Client: The target is an Oscillospiraceae protein annotated as "pathogenicity locus": MPALTKAQRAMMSKNKDDLKLTALPGIGPRIGKYLNDVGFYRVGDLKGENAEDLYARNNVIRGFEDDPCFLYVFRMAIYFAEHDVQDPELLQWWRWRRPDEGPQGEKHTEE

My starting antibody Fv is: VH: QVQLVQSGAEVKKPGASVKVSCKASGYNSEDYDPHWVRQAPGQGLEWMGYIDEHDGEMKYNEKFKGKATMTSDTSASTAYMELSSLRSDDTAVYYCARSYFLENTFEYWGQGTTVTVSS VL: DIVMTQSPSTLSASVGDRVTITCKASQSIDDFVAWYQQKPGKAPKLLISDADDLYSGVPSRFSGSGSGTEFTLTISSLQPDDFATYFCQQEEGFYTTFGQGTKLEIK

Folding the sequences together gives this model.
């Protein structure tokens, strides 16, 4: 039997608010540091936040527009924080891309 | 135990193409992305790019744009990298490596695939 | 592109020596540096991430330090198994670059 995934372990936590952000799927040390830089350290800190605002604040701190996948991970993380029980499919951060969003998008051509 | 097993060595002529495979086994994480790294004879490591297995998006080192095509078959846990229009300076060992999503720390490496391009 | 410059290119040392390898980044990269060991004919092996985080299973004689633009890998007491080539890597962003390598040879 394979070991539990990050998502499975996070969903089983008895005190989800106290989870480190890096306990969530899609949040490794780099994204965790980015969230720390904007003032978030534990899952419970994300309650009531807006993912687009977090992404925008991160881009300001970094000095450039970061990978849009950060926005998708932020949406998933806020969902996790704001719900007592999570749908496992909604812990797949890539599902948080809206249909009109894409990294190379339909609008980029050259460069 | 995590294993990345690559396809065997290839000898090709200039102008041909080659497709290298990398099969993953032994881990339980959906969040790892396959990267490709090359090492020319006697040279250092050079990152080529990666493919996000969840949405099929590819990021390339600009040096390899148009030279390398990266794909994956998630149902087979296998990543692929194809080199086109081979030249003698494409002779190298090609490694697959896996990092956690949006990280560039390569925890797992394949054994390498030697591609030799000679006339 | 962030250029990673290692020094020295080659280092000769004896078993039991303390050795230090330096890596310099062309711009500040905070602590986003990894170190790898590679033996001839083998794939690289991760030693350290985030400048100073020892990877699981790596002997404690390996340590890393640094932030900003200068980083070091230290082997406190060199063992026969440590003769290899070492690479630093910047981990910032979704693209990455490696240093040119430092070959550690038996004296």
């Amino acid at each position: 039997m394979p070991a539990l995934t990050k998502a499975q372990r996070a969903m089983m936590s008895k005190n989800k608010d106290d989870l480190k952000l890096t306990a969530l799927p899609g949040i490794g040390p780099r994204i965790g540091k980015y969230l720390n830089d904007v003032g978030f350290y534990r899952v419970g800190d994300l309650k009531g936040e807006n993912a687009e605002d977090l992404y925008a604040r991160n881009n300001v701190i970094r000095g450039f527009e970061d990978d849009p996948c950060f926005l998708y991970v932020f949406r998933m993380a806020i969902y996790f924080a704001e719900h007592d029980v999570q749908d496992p499919e909604l812990l797949q951060w890539w599902r948080w891309r809206r249909p009109d969003e894409g990294p190379q998008g339909e609008k980029h051509t050259e460069e | 135990q995590v294993q990345l097993v690559q396809s065997g060595a290839e000898v090709k002529k200039p102008g041909a193409s080659v497709k290298v495979s990398c099969k993953a086994s032994g881990y339980n994480s959906e969040d790892y992305d396959p990267h490709w790294v090359r090492q020319a004879p006697g040279q250092g490591l050079e990152w080529m790019g990666y493919i996000d297995e969840h949405d099929g998006e590819m990021k390339y080192n600009e040096k390899f744009k148009g030279k390398a095509t990266m794909t994956s078959d998630t149902s087979a846990s296998t990543a692929y990298m194809e080199l086109s229009s081979l030249r003698s300076d494409d002779t190298a060992v090609y490694y697959c490596a896996r990092s956690y999503f949006l990280e560039n720390t390569f925890e797992y490496w394949g054994q390498g695939t030697t591609v030799t391009v000679s006339s | 592109d962030i250029v990673m410059t290692q020094s020295p290119s080659t280092l000769s040392a004896s078993v039991g020596d303390r050795v230090t390898i330096t890596c310099k980044a062309s711009q500040s990269i905070d602590d986003f540096v990894a170190w790898y060991q590679q033996k001839p004919g083998k794939a690289p092996k991760l030693l350290i991430s985030d400048a100073d985080d020892l990877y699981s299973g790596v002997p404690s004689r390996f340590s890393g330090s640094g932030s900003g633009t200068e980083f070091t890998l230290t082997i406190s007491s060199l063992q026969p198994d440590d003769f290899a080539t070492y690479f630093c890597q910047q981990e910032e962003g979704f693209y990455t670059t490696f240093g040119q390598g430092t070959k550690l040879e038996i004296k």

Where is the site?

Consultant: It spans the target's N-terminal residues, Leu24 to Lys33, Asp67 to Val73, the helical pair Trp93 and Trp94, and the C-terminal loop. All structures and binding effects here are computed, not measured. Numbering is sequential along each chain, and residues without a chain label are the target's.

Client: What happens with heavy-chain E57G and light-chain G93R?

Consultant: The start has no reliable pose, so the old contacts are unknown. This candidate is predicted to bind better and becomes the reference. Heavy-chain Gly57 grazes Gly105, and light-chain Arg93 rests against Phe64. These modest contacts don't reveal which substitution helps.

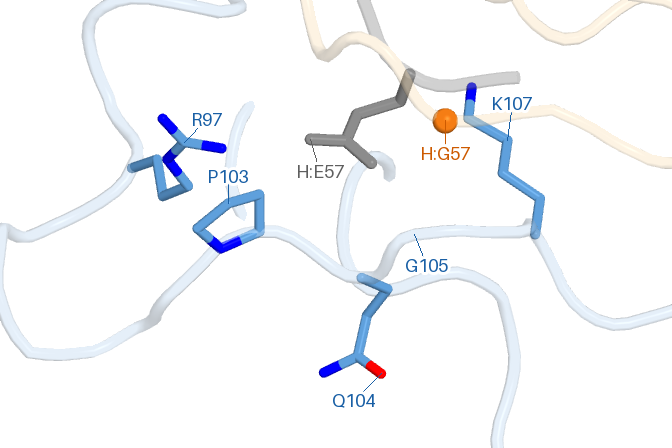
Heavy-chain E57G with Arg97, Pro103 to Gly105 and Lys107; old side chains are gray, new ones orange and target residues blue. Each close-up shows one of several predicted models, with close polar atoms joined by dashes; some don't hold up in repeat predictions, and the text doesn't count them.

Client: And heavy-chain N28T/F101V?

Consultant: Heavy-chain Asn28 brushes Thr5, while heavy-chain Phe101 lies against Gly26, Trp93 and Trp94. The pair is predicted to be harmless but no improvement, so the reference stays. The threonine still brushes Thr5, and the smaller valine loses Trp94. Gains elsewhere, including a salt bridge from light-chain Glu92 to Arg62, may compensate.

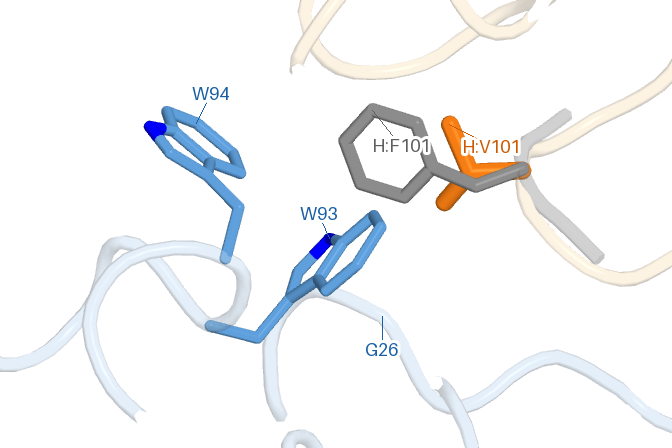
Heavy-chain F101V with Gly26, Trp93 and Trp94.

Client: What about heavy-chain Y27W/Y50W?

Consultant: These tyrosines only skim Thr5 and Asp67, respectively. Predicted binding is about the same, and neither substitution is kept. Heavy-chain Trp27 finds no steady partner and heavy-chain Trp50 still skims Asp67, so the larger rings apparently add little.

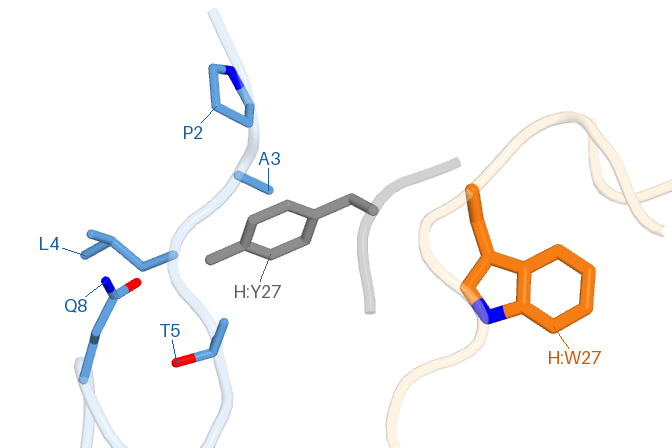
Heavy-chain Y27W with Pro2 to Thr5 and Gln8.

Client: How does light-chain D30Y/R93F fare?

Consultant: Light-chain Asp30 forms a salt bridge with Lys33, and light-chain Arg93 contacts Phe64. The candidate is predicted to bind worse. The tyrosine just reaches Arg62, and the phenylalanine meets Asp67. Losing a charge pair and setting a nonpolar ring against an acid could both contribute.

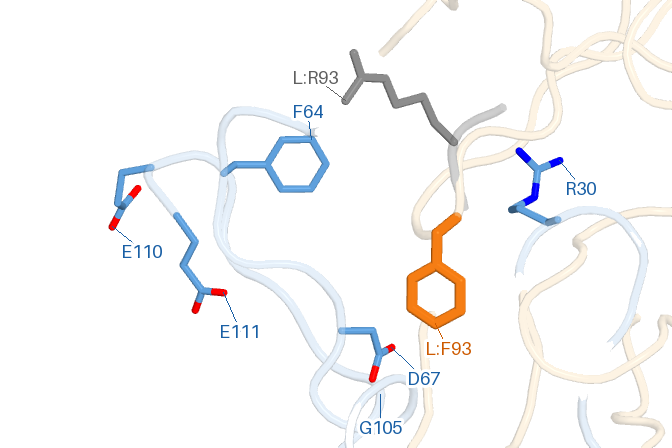
Light-chain R93F with Arg30, Phe64, Asp67 and Glu110.

Client: Heavy-chain H54E with light-chain R93T?

Consultant: Heavy-chain His54 sits against Trp94, and light-chain Arg93 against Phe64. Replacing both is predicted to be very harmful. No dependable pose remains to explain why, though a carboxylate may be a poor partner for a tryptophan's face.

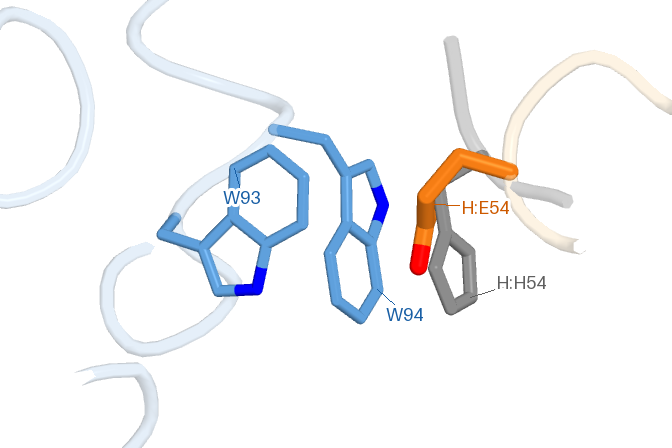
Heavy-chain H54E with Trp93 and Trp94.

Client: And heavy-chain H54F/Y100F?

Consultant: The histidine contacts Trp94. Heavy-chain Tyr100 lies over Gly26 and Gly28, hydrogen bonding to Lys6 and the Gly26 backbone. This candidate is predicted to bind far worse, and its placement is uncertain. Phenylalanine lacks tyrosine's hydrogen-bonding hydroxyl, a plausible cost, but neither substitution is isolated.

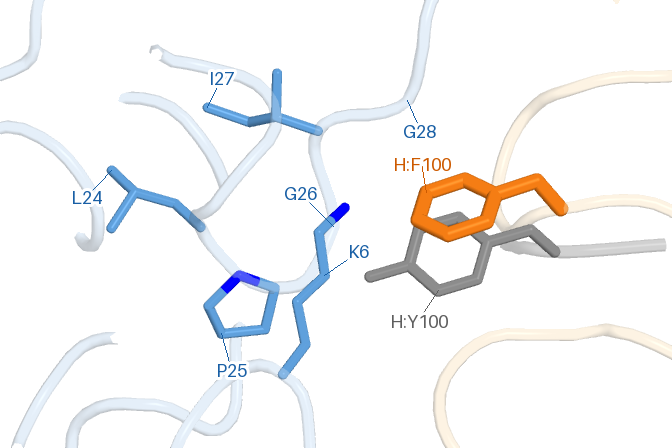
Heavy-chain Y100F with Lys6 and Leu24 to Gly28.

Client: What about heavy-chain H54I with light-chain D30L?

Consultant: The old residues supply the Trp94 contact and the Lys33 salt bridge. Predicted binding is worse. In a shifted pose, the isoleucine meets Trp93 and Trp94, the leucine meets Arg62, and light-chain Asp31 takes over Lys33. Lost hydrogen bonds, from heavy-chain Tyr100 to Gly26 and light-chain Glu92 to Arg30, may outweigh those gains.

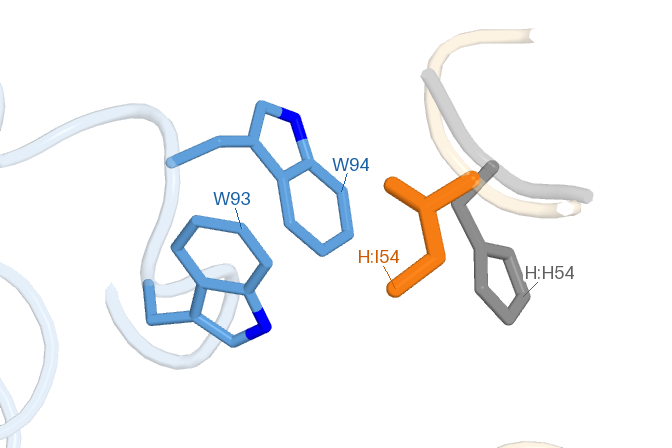
Heavy-chain H54I with Trp93 and Trp94, the old binder laid onto the new pose.

Client: Heavy-chain G57L/K59D?

Consultant: Heavy-chain Gly57 and Lys59 lightly touch Gly105 and Thr109, respectively. The pair is predicted to be harmful. The leucine settles against Pro103 and Gly105, and the aspartate hydrogen bonds to the His108 backbone. Meanwhile, light-chain Glu91 loses its backbone hydrogen bond to Arg30, which may matter more than the added contact.

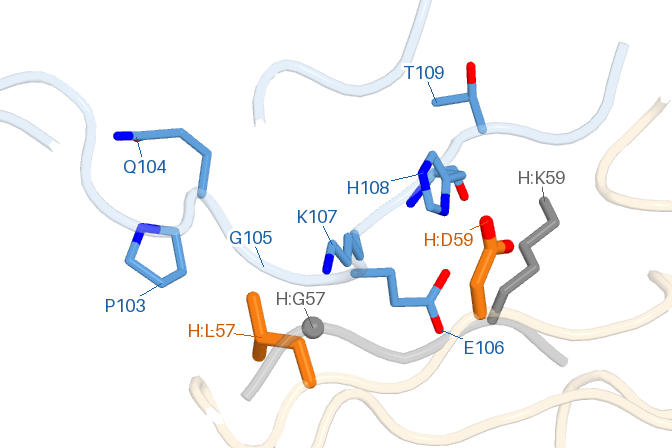
Heavy-chain G57L/K59D with Pro103 to Thr109.

Client: And heavy-chain G57F with light-chain D30E?

Consultant: The glycine grazes Gly105, and the aspartate pairs with Lys33. This candidate is predicted to bind far worse, with no trustworthy pose. Glutamate preserves the charge, so its extra length, or bulk replacing a flexible glycine, might be responsible.

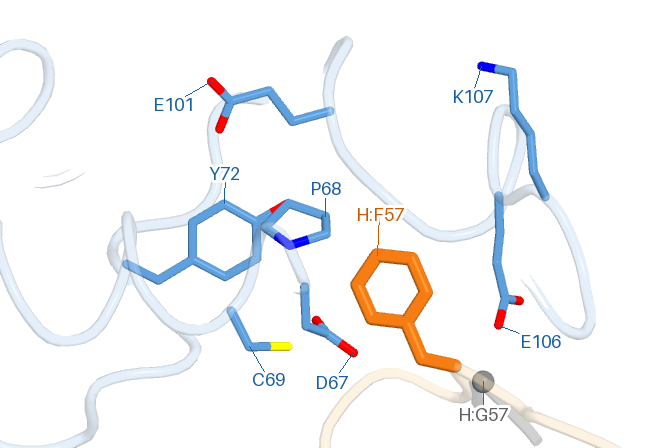
Heavy-chain G57F with Asp67 to Cys69, Tyr72 and Lys107.

Client: How does heavy-chain L102F/N104R fare?

Consultant: Heavy-chain Leu102 nestles among Ile31, Cys69 and Phe70, its backbone hydrogen bonding to Arg30, which heavy-chain Asn104 only brushes. The candidate is predicted to bind far better and becomes the reference. The phenylalanine retains the leucine's contacts and also reaches Val73 and Trp93, while the arginine merely brushes Arg30. Fuller packing of this hydrophobic pocket is the likely reason, though the two effects aren't separated.

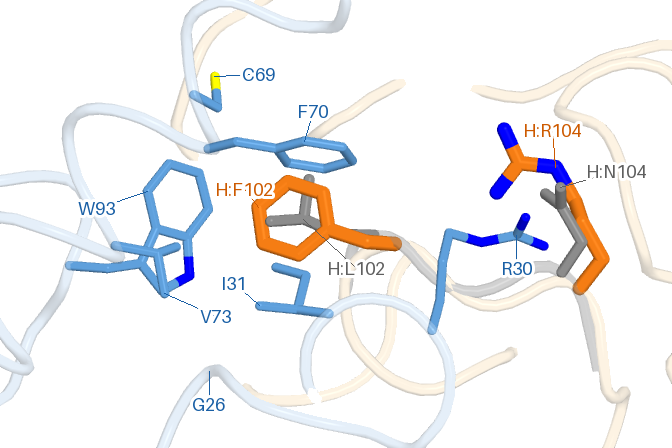
Heavy-chain L102F/N104R with Arg30, Ile31, Cys69, Phe70, Val73 and Trp93.

Client: Heavy-chain Y100D with light-chain R93K?

Consultant: Heavy-chain Tyr100 still engages Lys6, Gly26 and Gly28, and light-chain Arg93 now lies against Glu110. The pair is predicted to be very harmful, leaving no clear pose. Aspartate could complement Lys6 in charge, but probably cannot replace a ring covering the glycines.

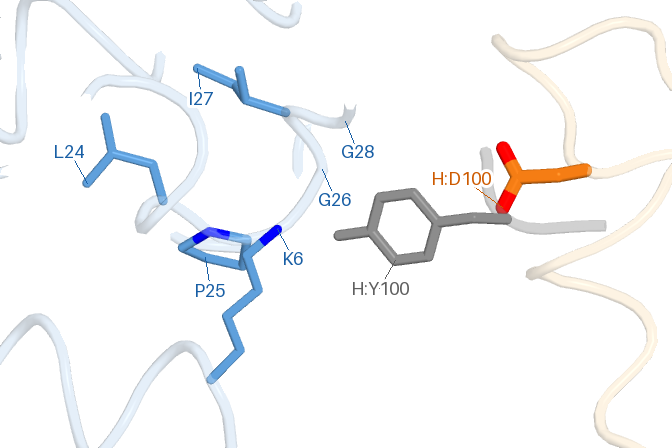
Heavy-chain Y100D with Lys6 and Leu24 to Gly28.

Client: What about heavy-chain D52L/Y100W?

Consultant: Heavy-chain Asp52 makes a salt bridge with Lys107, and the tyrosine holds Lys6 and the glycines. Predicted binding is far worse. The pose moves, leaving the leucine scarcely touching Cys69 and the tryptophan against Lys6 alone. The lost salt bridge and hydrogen bonds probably both count.

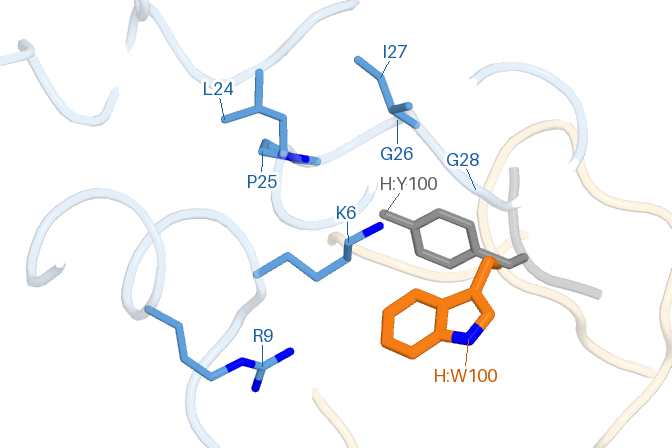
Heavy-chain Y100W with Lys6, Arg9 and Leu24 to Gly28.

Client: And heavy-chain Y50H/F101R?

Consultant: Heavy-chain Tyr50 now leans on Lys107, and heavy-chain Phe101 on Trp93 and Trp94. This candidate is predicted to bind far worse. The binder shifts, the histidine has no stable contact, the arginine keeps only Trp93, and heavy-chain Lys59 loses a salt bridge with Glu106. Valine also lost Trp94 without evident harm, so the new charge or the missing tyrosine seems a likelier cause.

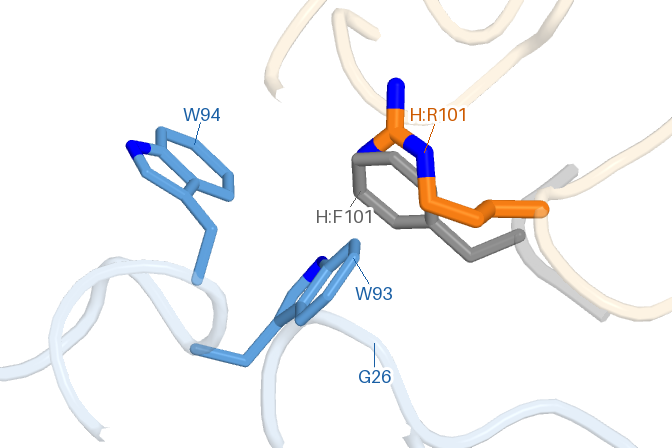
Heavy-chain F101R with Gly26, Trp93 and Trp94.

Client: Heavy-chain Y100D with light-chain R93P?

Consultant: The tyrosine contacts Lys6 and the glycines, and the arginine Glu110. These substitutions are predicted to be very harmful, and the pose is unresolved. Proline may distort its loop, but lysine there gave a similar result, casting suspicion on the shared heavy-chain Y100D.

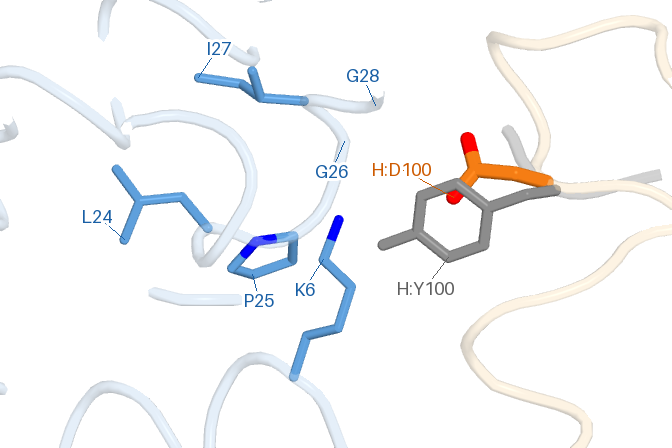
Heavy-chain Y100D with Lys6 and Leu24 to Gly28.

Client: How about heavy-chain H54I/Y100Q?

Consultant: Heavy-chain His54 now touches both Trp93 and Trp94, while the tyrosine spans Lys6 and the glycines. The candidate is predicted to bind far worse. In an altered pose, the isoleucine keeps both tryptophans, and the glutamine hydrogen bonds to Lys6 but leaves the glycines. That bond alone appears insufficient.

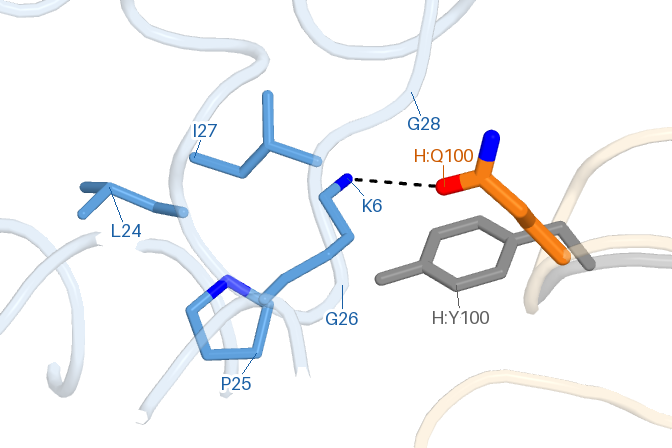
Heavy-chain Y100Q with Lys6 and Leu24 to Gly28.

Client: And heavy-chain Y50F with light-chain F32N?

Consultant: Heavy-chain Tyr50 rests on Lys107, and light-chain Phe32 on Lys33. Predicted binding is worse. The new phenylalanine has no lasting contact, the asparagine hardly reaches Lys33, and heavy-chain Lys59 loses its bridge to Glu106. Reduced packing along the two target lysines may explain it.

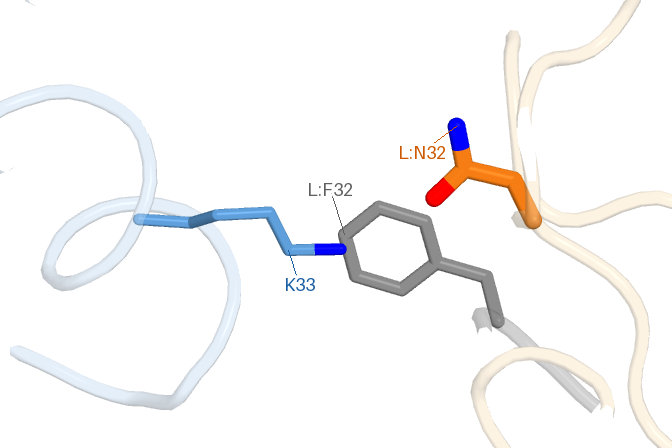
Light-chain F32N with Lys33.

Client: What about light-chain F32W/D50S?

Consultant: Light-chain Phe32 rests on Lys33, and light-chain Asp50 skims Pro29. The pair is predicted to be helpful, making this the reference. The tryptophan covers Pro29, Arg30 and Lys33, while the serine has no steady partner. Elsewhere, heavy-chain Tyr27 gains a hydrogen bond to the Leu4 backbone, and light-chain Phe94 meets Lys107 and Thr109. The broader ring plausibly helps, though removing the acid could too.

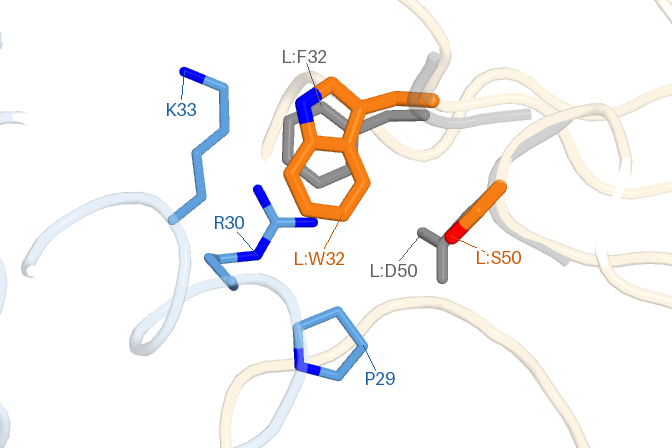
Light-chain F32W/D50S with Pro29, Arg30 and Lys33.

Client: Heavy-chain Y100N with light-chain F94Y?

Consultant: The tyrosine bonds to Lys6 and Gly26 and covers both glycines. Light-chain Phe94 contacts Lys107 and Thr109, its backbone hydrogen bonding to Glu110. This candidate is predicted to bind far worse and cannot be placed reliably. Losing the heavy-chain ring would fit the earlier pattern, but the light-chain hydroxyl may also hurt.

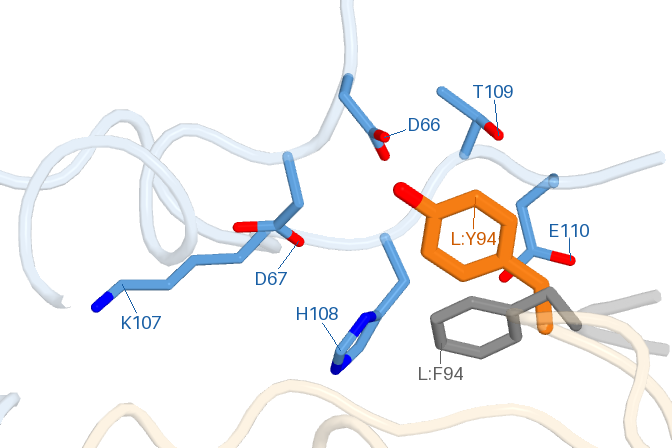
Light-chain F94Y with Asp66, Asp67 and Lys107 to Glu110.

Client: Which design comes out best?

Consultant: The one carrying heavy-chain E57G/L102F/N104R and light-chain F32W/D50S/G93R. It has a confidently modelled interface and is predicted to bind far better than the start: VH: QVQLVQSGAEVKKPGASVKVSCKASGYNSEDYDPHWVRQAPGQGLEWMGYIDEHDGGMKYNEKFKGKATMTSDTSASTAYMELSSLRSDDTAVYYCARSYFFERTFEYWGQGTTVTVSS VL: DIVMTQSPSTLSASVGDRVTITCKASQSIDDWVAWYQQKPGKAPKLLISSADDLYSGVPSRFSGSGSGTEFTLTISSLQPDDFATYFCQQEERFYTTFGQGTKLEIK

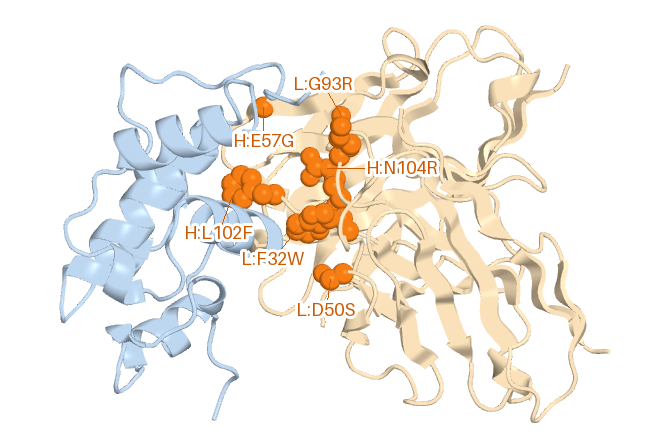
The final complex, with the target pale blue, the binder pale orange and side chains that differ from the start as orange spheres.

Client: So what does this target want from a binder?

Consultant: The predictions favor an aromatic core in the third heavy-chain binding loop. Heavy-chain Phe102 fills the pocket of Ile31, Cys69, Phe70, Val73 and Trp93. Heavy-chain Tyr100 supplies both a flat ring over Gly26 and Gly28 and hydrogen bonds to Lys6 and Gly26. Heavy-chain Phe101 and His54 cover the two tryptophans, with valine apparently tolerated in place of that phenylalanine. A broad ring at light-chain position 32 suits Pro29, Arg30 and Lys33.

Around this core, they favor glycine at heavy-chain position 57 and complementary charges: heavy-chain Asp52 and Asp55 for Lys107, the latter also for Arg97, heavy-chain Lys59 and Lys65 for Glu106, and light-chain Arg93 for Glu110.

Because the substitutions come in pairs, individual roles remain inferences. Still, the predictions argue against placing charged side chains at the tryptophans, replacing heavy-chain His54 or light-chain Asp30, adding bulk at heavy-chain position 57 and, most consistently, substituting heavy-chain Tyr100.